# Fitting a small binder to a HAD-family hydrolase

The surface this binder covers is mixed. One side is a helical face with exposed tryptophans and a leucine, which offers nonpolar and aromatic contact. Next to it, loops carry aspartates, histidines and a scattering of arginines and lysines, so charge matters as much as grease. The target is a bacterial HAD-IA family hydrolase, a member of a large enzyme family that uses aspartates in catalysis. The binder is a 71-residue miniprotein with three helices.

Structures and outcomes alike are computed: a structure prediction model's view of the interface decides each call, and nothing here is measured.

Target sequence: MSSYRAYIFDLDGTITNTMVVWLDLFRQALAHFKVPSPEDSMIMKYTHDWREMVNLGLPEEKVLEFSSYMTEKAHTHLPEAAFHVGAYETLDSLKNNREKIAIFSNMDRPLFESAIKHRNLHTITSVTIAGTDVPHRKPKPDGILRALELLKIPKKEHTNVVYIGDKETDIQSARAAGVTSILYYPASHQNMYKLEELKLHKPDRIITDWSQLLT

Starting binder: NATLEDIKEFLEEQRQKVKSGEIDVDELTVEGFEEIQKEFKRRYKSKIGSLFGIFEDREQALSLFKYLLRR

Predicted complex (target, then binder):
């Protein structure tokens, strides 16, 4: 098995199973505001568009209150998200093999720093890039390029670097940076993201289990 | 972290800026909104991201902000 030159990881939804927690909180908010919960396969339609939430039954005058409720719940509960199965073991194996590792997230630095420390990810790598550390967040390549610079990867070797993420913006950012894009698409995401829509962004590789990264 | 009342107070201040012409809601960009969010974070010491951080899409957060400023 050939080793990549370096490994850059998204955090939320890739290392940590935060999307399951977020969707659970979203359903709790819908119930609290007495809004009908959509079918599992359709819920992502309503999580990204406040107008669609109004169409679903959220009164317009409650939109601010809903947003505030969700923000408070996310603050309390997203840090409680477990690792995806095999994620920490994979990171630990890469570290023990002295591979070059970075973690990149669109989060603001203070929240990102807290998430890193809460999960002891600072013992895996000191190369961490927050959204606030760069001029442009994903899908722009800025964070990945910054990681490459900090890891001291020559430009000629960028195609041997992998970026692992779970969203279309991860694929887009990796392609724009000129690194290999690996889409992480575990079973838990199948009701959140449509694989065919993610494939339109042309990831170089798709894994559904962390054991597949190093094999 | 900012309470709902803190958010309402901040929005009302922004509405006054719209009335005075200091903010042109129709011309407000994502970049302009992000500058306003920096002020919000500084004033209320919010550590959890943007004013409407549940909306991962920044255009959706901007859309909601514009809607609330017009009300």
């Amino acid at each position: 098995m050939s080793s990549y030159r370096a490994y850059i990881f998204d955090l939320d939804g890739t290392i940590t199973n935060t999307m399951v927690v977020w969707l659970d909180l979203f359903r709790q908010a819908l119930a609290h505001f007495k809004v009908p919960s959509p079918e599992d396969s359709m819920i992502m339609k309503y999580t990204h568009d406040w107008r669609e939430m109004v169409n679903l039954g959220l009164p317009e005058e409650k939109v601010l209150e809903f947003s505030s409720y969700m923000t408070e719940k996310a603050h309390t509960h997203l840090p409680e998200a477990a690792f995806h199965v095999g994620a920490y073991e994979t990171l630990d194996s890469l570290k023990n093999n002295r591979e070059k590792i970075a973690i990149f997230s669109n989060m603001d630095r203070p929240l990102f720093e807290s998430a890193i420390k809460h999960r002891n990810l600072h013992t895996i790598t000191s190369v961490t890039i927050a959204g606030t550390d760069v001029p442009h967040r994903k899908p722009k390549p800025d964070g990945i390029l910054r990681a490459l610079e900090l890891l001291k990867i020559p430009k000629k070797e960028h195609t041997n670097v992998v970026y692992i993420g779970d969203k279309e913006t991860d694929i887009q950012s990796a392609r724009a940076a000129g690194v290999t894009s690996i889409l992480y698409y575990p079973a838990s995401h199948q009701n959140m993201y449509k694989l065919e829509e993610l494939k339109l962004h042309k990831p170089d590789r798709i894994i559904t289990d962390w054991s597949q990264l190093l094999t | 972290n900012a309470t709902l009342e803190d958010i309402k107070e901040f929005l009302e201040e922004q509405r006054q800026k719209v009335k005075s012409g200091e903010i042109d809601v129709d011309e407000l960009t994502v970049e302009g909104f992000e500058e306003i969010q920096k002020e919000f974070k500084r004033r209320y010491k919010s550590k959890i991201g943007s004013l409407f951080g549940i909306f991962e899409d920044r255009e959706q957060a901007l859309s909601l902000f514009k809607y609330l400023l017009r009300r």

At the start, the binder's Leu4, Leu11, Phe52 and Leu68 gather around the target's Leu64, while its Phe55, Leu64 and Tyr67 lie against the target's Trp50. Salt bridges frame the edges: binder Lys41 with target Asp108, and binder Arg71 with target Glu60. Each trial edits the best design so far, called the reference.

## Valine in place of Ile54

Problem: Ile54 sits in the loop before the binder's third helix and rests against the target's Met70 and Thr71. If the reference acquires valine here, which way does predicted binding move?

Solution: Upward, most likely, and the edit is carried forward. The pose shifts, and Val54 now meets the target's Trp22, Trp50, Thr71, Ala74 and Leu78. Binder Glu34 also gains a salt bridge with target Arg137. The smaller nonpolar side chain probably suits this largely nonpolar pocket, though the shift makes its own share hard to judge.

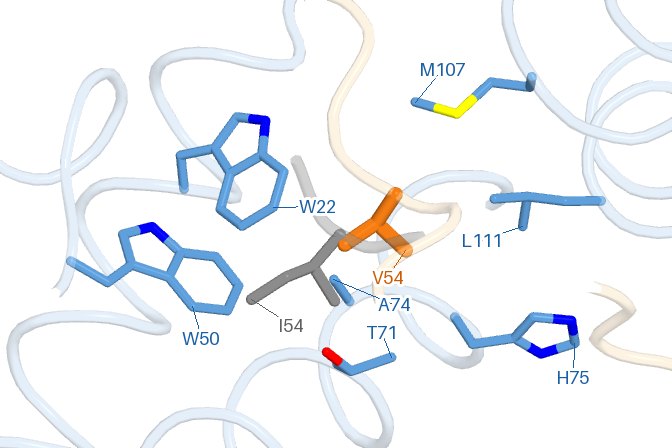
Valine (orange) in place of the binder's Ile54 (gray), with target residues including Trp22, Trp50, Thr71 and Ala74 in blue. Here and below, any dashes link polar atoms that lie close in one sampled model; some don't hold up in repeat predictions, and the text doesn't count them.

## Glycine in place of Glu34, valine in place of Ile48

Problem: Glu34, on the second helix, holds the new salt bridge with target Arg137. Ile48, in a loop, lies against target His75. With both edits made, is the variant predicted to be better, worse or a tie?

Solution: Worse, by prediction, so the reference stays. Val48 keeps the contact with His75, but Gly34 has no steady partner. Binder Ser50 also loses its hydrogen bonds to target Asp108. Glycine has no charge to offer Arg137, which is a likely part of the loss, but the trial does not separate the two edits.

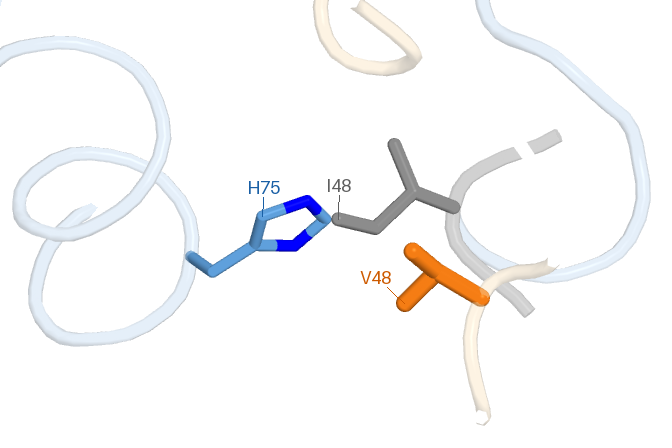
Valine in place of the binder's Ile48, beside the target's His75.

## Arginine in place of Glu34, isoleucine in place of Leu64

Problem: Glu34 still pairs with target Arg137. Leu64, on the third helix, only grazes the target's Trp50, Arg51, Val63 and Ser67. Would you expect this pair of edits to help the binder engage the target?

Solution: No, it is predicted to hinder engagement badly, and the reference stays. The model no longer settles on a trustworthy pose, so there are no new contacts to read. Arginine at 34 would bring positive charge towards a positive Arg137, a plausible cause, but the isoleucine cannot be cleared.

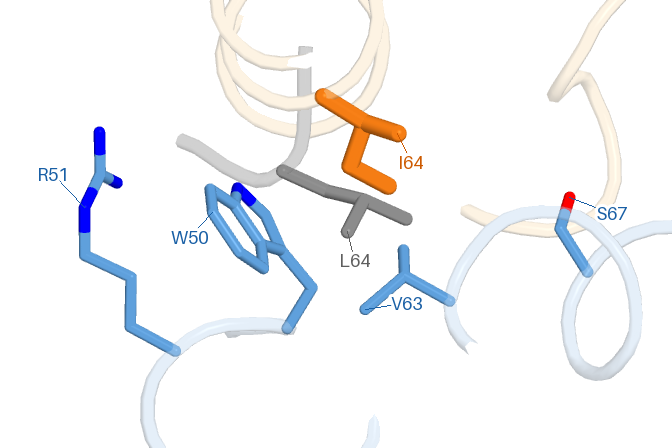
Isoleucine in place of the binder's Leu64, near the target's Trp50, Arg51, Val63 and Ser67.

## Tryptophan in place of Phe55

Problem: Phe55 follows Val54 in the loop and lies against target Trp50. What consequence does a larger aromatic ring have for predicted binding?

Solution: Little or none; predicted binding is about the same, and the edit is not kept. Trp55 turns to the target's Trp22, Tyr46 and Thr47. Binder Ser63 gains hydrogen bonds to Trp50 and Arg51, while binder Gln60 loses one to the backbone of His48. One aromatic side chain probably stands in for another in this aromatic neighborhood.

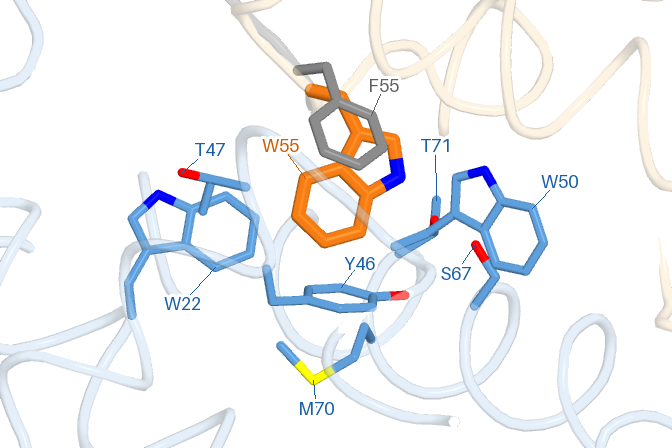
Tryptophan in place of the binder's Phe55, among target residues including Trp22, Tyr46, Thr47 and Trp50.

## Arginine in place of Lys47

Problem: Lys47, in the loop after the second helix, makes only slight contact with the target's His75 and Pro110. With arginine there, how does the variant compare with the reference?

Solution: It is predicted to bind comparably, and the reference stays. Arg47 grazes Pro110 alone. The positive charge is unchanged and the contact was slight to begin with, so there is probably little to win or lose.

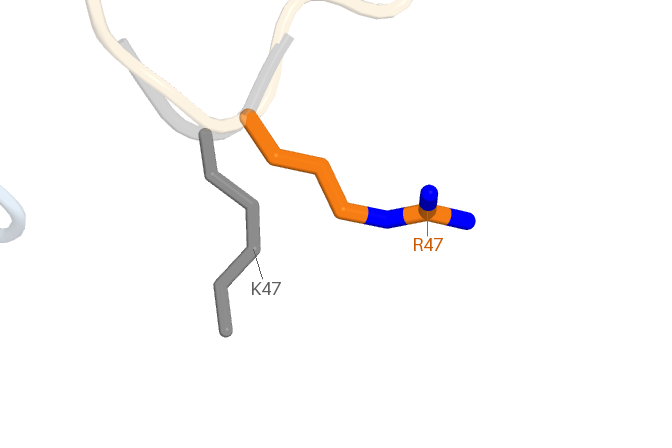
Arginine in place of the binder's Lys47, with no target residue close enough to be drawn.

## Tryptophan in place of Leu4

Problem: Leu4, near the start of the first helix, nestles against the target's Leu64 and Glu65. If the reference acquires tryptophan here, which way does predicted binding move?

Solution: Sharply downward, most likely, and the reference stays. The predicted pose is too uncertain to show what Trp4 touches. The likeliest reason is size: tryptophan is much bulkier than leucine and may not fit the same space.

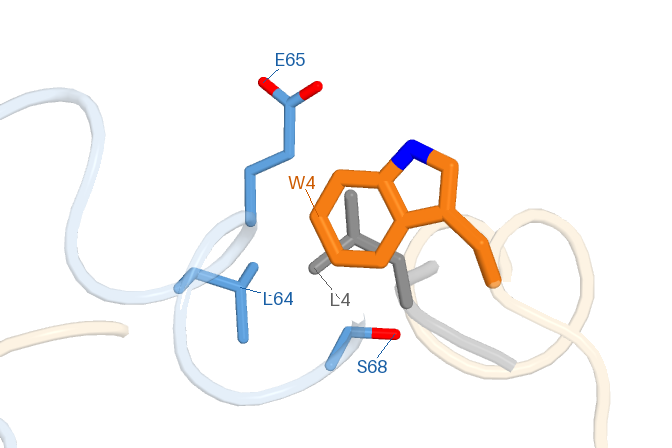
Tryptophan in place of the binder's Leu4, near the target's Leu64, Glu65 and Ser68.

## Glutamine in place of Glu56

Problem: Glu56, in the loop, has a mixed setting. It forms a salt bridge with target Lys167 and touches Met107, and its backbone hydrogen-bonds to Asn106, yet it also sits near the negative Asp10 and Asp12. Is neutral glutamine better, worse or a tie?

Solution: Worse, by prediction; the glutamate stays. Gln56 gains a hydrogen bond to target Asp12 and keeps the backbone bond to Asn106, but the salt bridge with Lys167 is gone. Easing the repulsion from the aspartates apparently does not repay the loss of that charge pair.

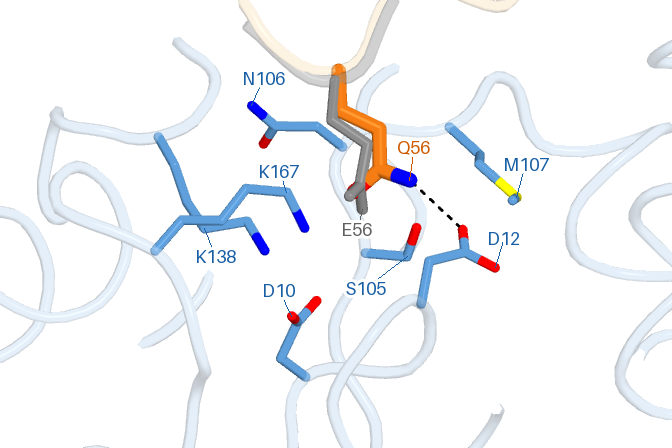
Glutamine in place of the binder's Glu56, with the target's Asp10, Asp12, Asn106, Met107 and Lys167 among the residues drawn.

## Proline in place of Lys45, serine in place of Gly53

Problem: Lys45, near the end of the second helix, has no steady contact with the target. Gly53, in the loop beside Val54, just brushes target Met107. Would you expect these edits together to help the binder engage the target?

Solution: Yes, they are predicted to help, and both are carried forward. Ser53 hydrogen-bonds to target His75, and binder Leu51 now meets the target's Ser67 and Ser68. Binder Ile48 moves from His75 to Pro110, and Ser50 loses its bonds to Asp108. Serine's polar group, which glycine lacks, is a likely contributor, but Pro45 touches nothing and its share is unknown.

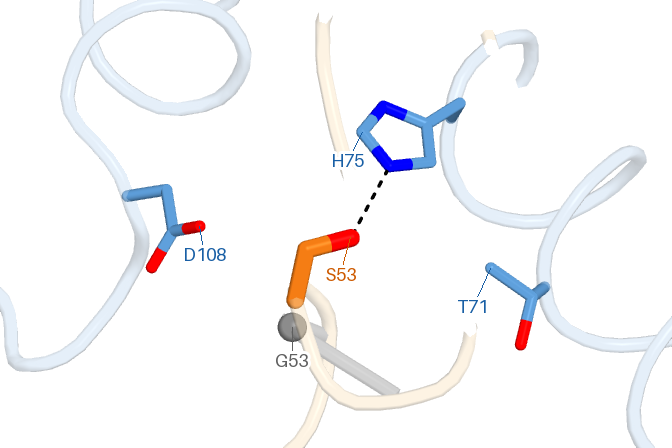
Serine in place of the binder's Gly53, near the target's Thr71, His75 and Asp108.

## Threonine in place of Leu51, valine in place of Leu64

Problem: Leu51, in the loop, rests on the target's Ser67 and Ser68, and its backbone hydrogen-bonds to Thr71. Leu64 still has only light contact around target Trp50. What consequence do the two edits have for predicted binding?

Solution: Predicted binding becomes much weaker, and the reference stays. No dependable pose emerges, so the new contacts are unknown. Both edits trim nonpolar bulk, which may be the trouble, but neither can be blamed alone.

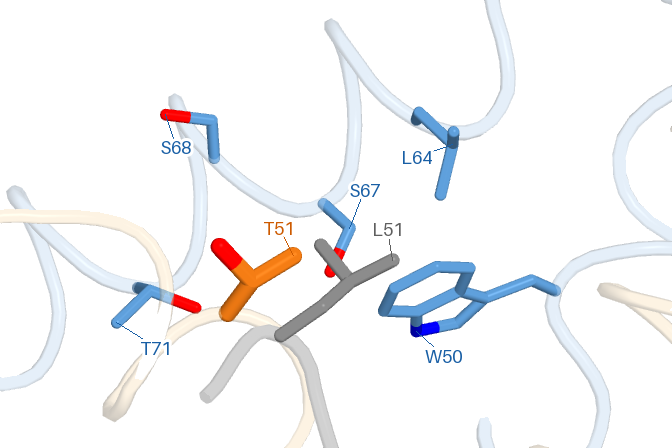
Threonine in place of the binder's Leu51, near the target's Trp50, Leu64, Ser67, Ser68 and Thr71.

## Histidine in place of Ile48

Problem: Ile48 now lies against target Pro110. With histidine there, how does the variant compare with the reference?

Solution: It is predicted to bind better, and the edit is carried forward. His48 leans on the same Pro110, so the contacts do not explain the gain. They show only that this spot accepts a more polar, aromatic side chain.

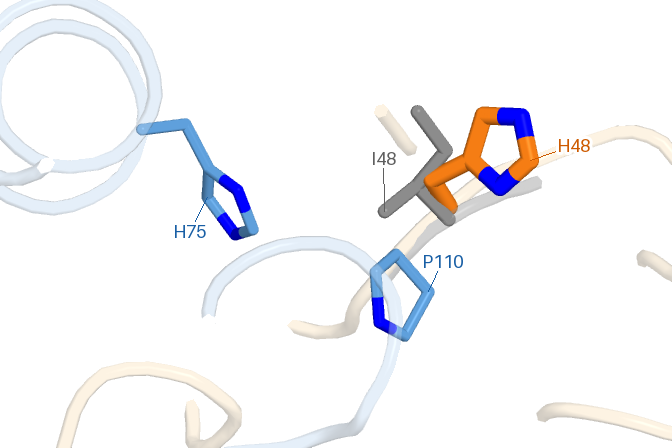
Histidine in place of the binder's Ile48, beside the target's His75 and Pro110.

## Tyrosine in place of Gln60

Problem: Gln60, on the third helix, sits against target His48. If the reference acquires tyrosine here, which way does predicted binding move?

Solution: Downward, most likely, and the reference stays. Tyr60 itself touches more of the target: His48, Asp49 and Trp50. Elsewhere, however, binder Leu51 loses its contact with Ser67 and its backbone bond to Thr71. The larger ring probably gains locally at the loop's expense.

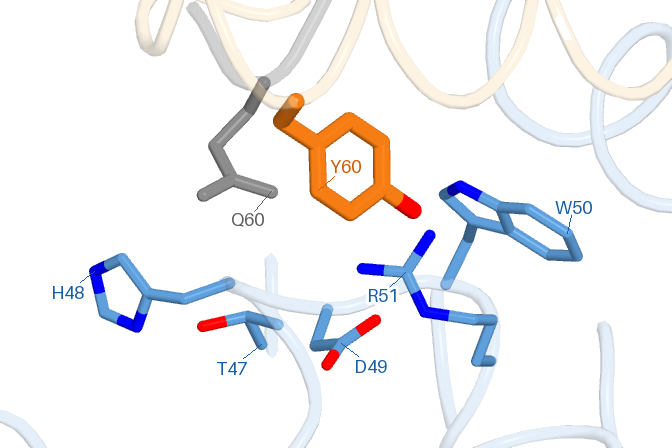
Tyrosine in place of the binder's Gln60, near the target's Thr47, His48, Asp49, Trp50 and Arg51.

## Serine in place of Glu31, asparagine in place of Leu51

Problem: Glu31, on the second helix, forms a salt bridge with target Lys140. Leu51 rests on target Ser67, with its backbone bonded to Thr71. Is the double variant better, worse or a tie?

Solution: Much worse, by prediction, so the reference stays. The pose is again too uncertain to read. Serine cannot supply the charge that pairs with Lys140, and asparagine is more polar than leucine; either change could matter.

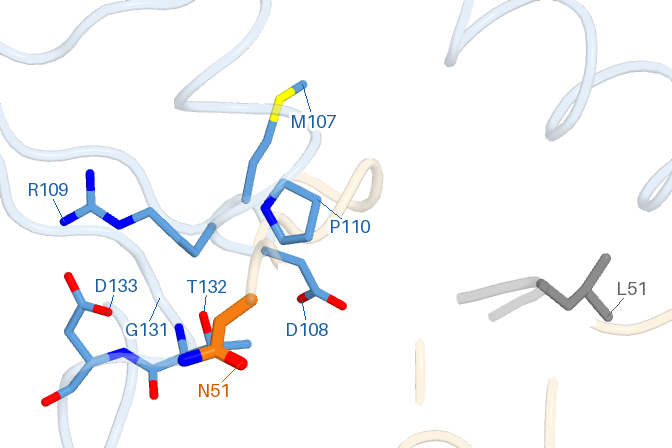
Asparagine in place of the binder's Leu51, with the target's Met107, Asp108, Pro110 and Thr132 among the residues drawn.

## Leucine in place of Glu31, lysine in place of Arg58

Problem: Glu31 still pairs with target Lys140. Arg58, at the start of the third helix, lies along target Arg137 despite their matching charges. Would you expect this pair of edits to help the binder engage the target?

Solution: No, it is predicted to hinder engagement severely, and the reference stays. Lys58 gains a salt bridge with target Asp108 and remains beside Arg137, while Leu31 finds no steady partner. The lost charge pair with Lys140 is a likely factor, though the contacts seem too little changed to explain so large a drop.

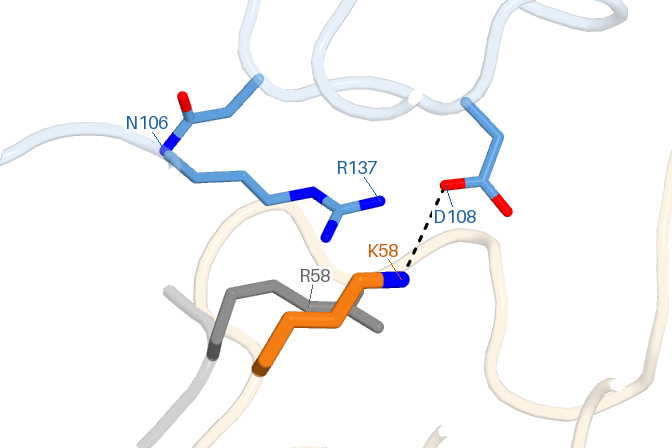
Lysine in place of the binder's Arg58, near the target's Asn106, Asp108 and Arg137.

## Arginine in place of Leu68, phenylalanine in place of Arg71

Problem: Leu68, late in the third helix, lies against target Leu64. Arg71, the final residue, touches target Glu60 and forms a salt bridge with it. What consequence does this pair of edits have for predicted binding?

Solution: Predicted binding becomes much weaker, and the reference stays. The model offers no reliable pose. Charge now replaces a nonpolar side chain near Leu64, and a nonpolar one replaces the partner of Glu60, so both mismatches may contribute.

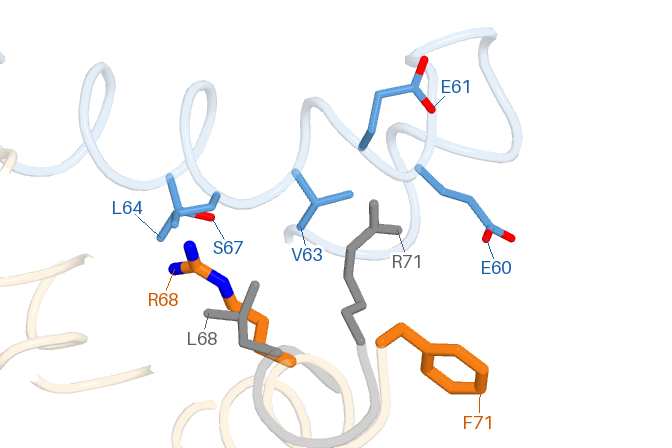
Arginine in place of the binder's Leu68 and phenylalanine in place of its Arg71, near the target's Glu60, Glu61, Val63, Leu64 and Ser67.

## Phenylalanine in place of Ser53

Problem: Ser53 hydrogen-bonds to target His75 and touches Asp108. With phenylalanine there, how does the variant compare with the reference?

Solution: It is predicted to bind far worse, and the serine stays. The pose shifts, Phe53 lies against target Thr71, and the salt bridge between binder Glu34 and target Arg137 disappears. A bulky side chain that cannot replace serine's hydrogen bond probably disturbs this tight loop contact.

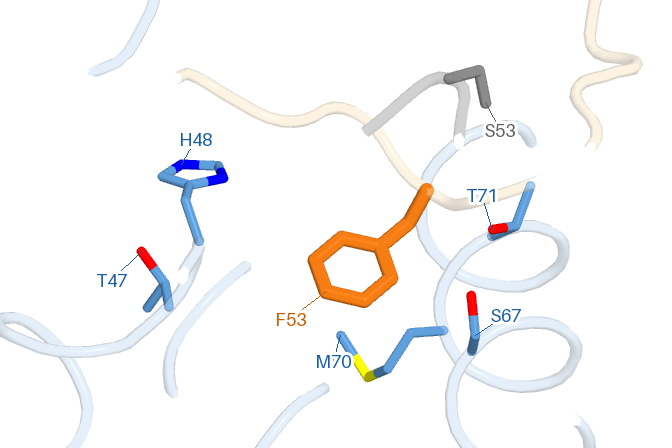
Phenylalanine in place of the binder's Ser53, near the target's Thr47, His48, Ser67, Met70 and Thr71.

## Glutamate in place of Val54, tyrosine in place of Glu56

Problem: Val54 is surrounded by the target's Trp22, Trp50, Thr71, Ala74 and Leu111. Glu56 keeps its salt bridge with Lys167, close to Asp10 and Asp12. If the reference acquires both edits, which way does predicted binding move?

Solution: Steeply downward, most likely, and the reference stays. The pose shifts: Glu54 hydrogen-bonds to target His75, and Tyr56 lies against Trp50. The salt bridges from binder Glu34 to Arg137 and from binder Lys41 to Asp108 are lost. A charged side chain probably suits the nonpolar pocket poorly, but Glu56 changed too, so the blame is shared.

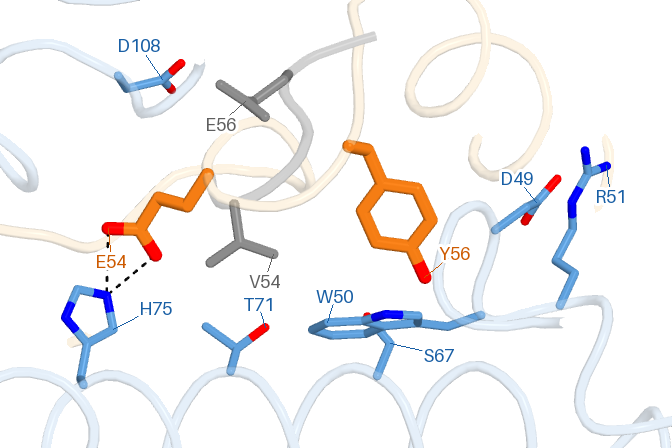
Glutamate in place of the binder's Val54 and tyrosine in place of its Glu56, with the target's Trp50, Thr71, His75 and Asp108 among the residues drawn.

## The final design

The best design carries four changes from the start: Pro45, His48, Ser53 and Val54. It is predicted to bind far better than the starting binder, with a confidently modelled interface.

Final binder: NATLEDIKEFLEEQRQKVKSGEIDVDELTVEGFEEIQKEFKRRYPSKHGSLFSVFEDREQALSLFKYLLRR

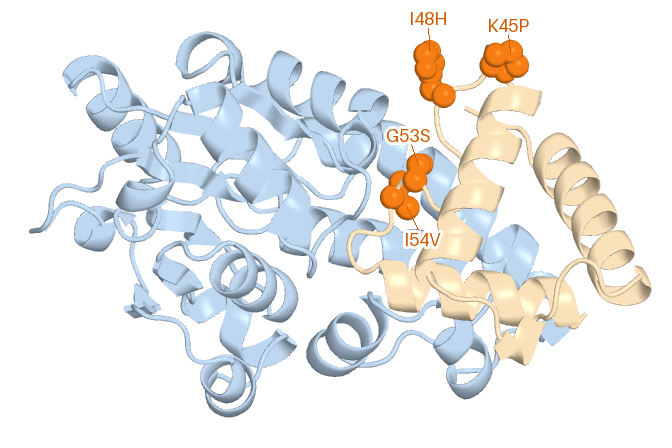
The whole final complex, with the target in pale blue, the binder in pale orange and the side chains that differ from the start as orange spheres.

## What this target wants from a binder

The predictions favor a compact nonpolar side chain at position 54, facing the target's Trp22, Trp50 and Ala74. Valine is preferred to isoleucine there; glutamate fares badly, though only in company with another edit. Next door, position 53 favors small, polar serine near His75, and phenylalanine is a poor substitute.

Around the target's Leu64, the predictions favor leucine at binder position 4 and disfavor tryptophan. Leucines at 51, 64 and 68 also look worth keeping, but every trial at those positions included a second edit.

Charge should match its partner. Glutamate at 56 is favored over glutamine, apparently for Lys167, even with aspartates nearby. Glutamates at 31 and 34, facing Lys140 and Arg137, and arginine at 71, facing Glu60, look valuable too, with the same caution about paired edits.

Some places are more forgiving. Position 55 accepts phenylalanine or tryptophan, and 47 accepts lysine or arginine. Histidine is favored at 48 for reasons the contacts do not reveal. At 60, glutamine is preferred to tyrosine, a reminder that more local contact can come with losses elsewhere. What to avoid, then, is bulk in tight spots, charge in the nonpolar pocket and the loss of a well-paired charge.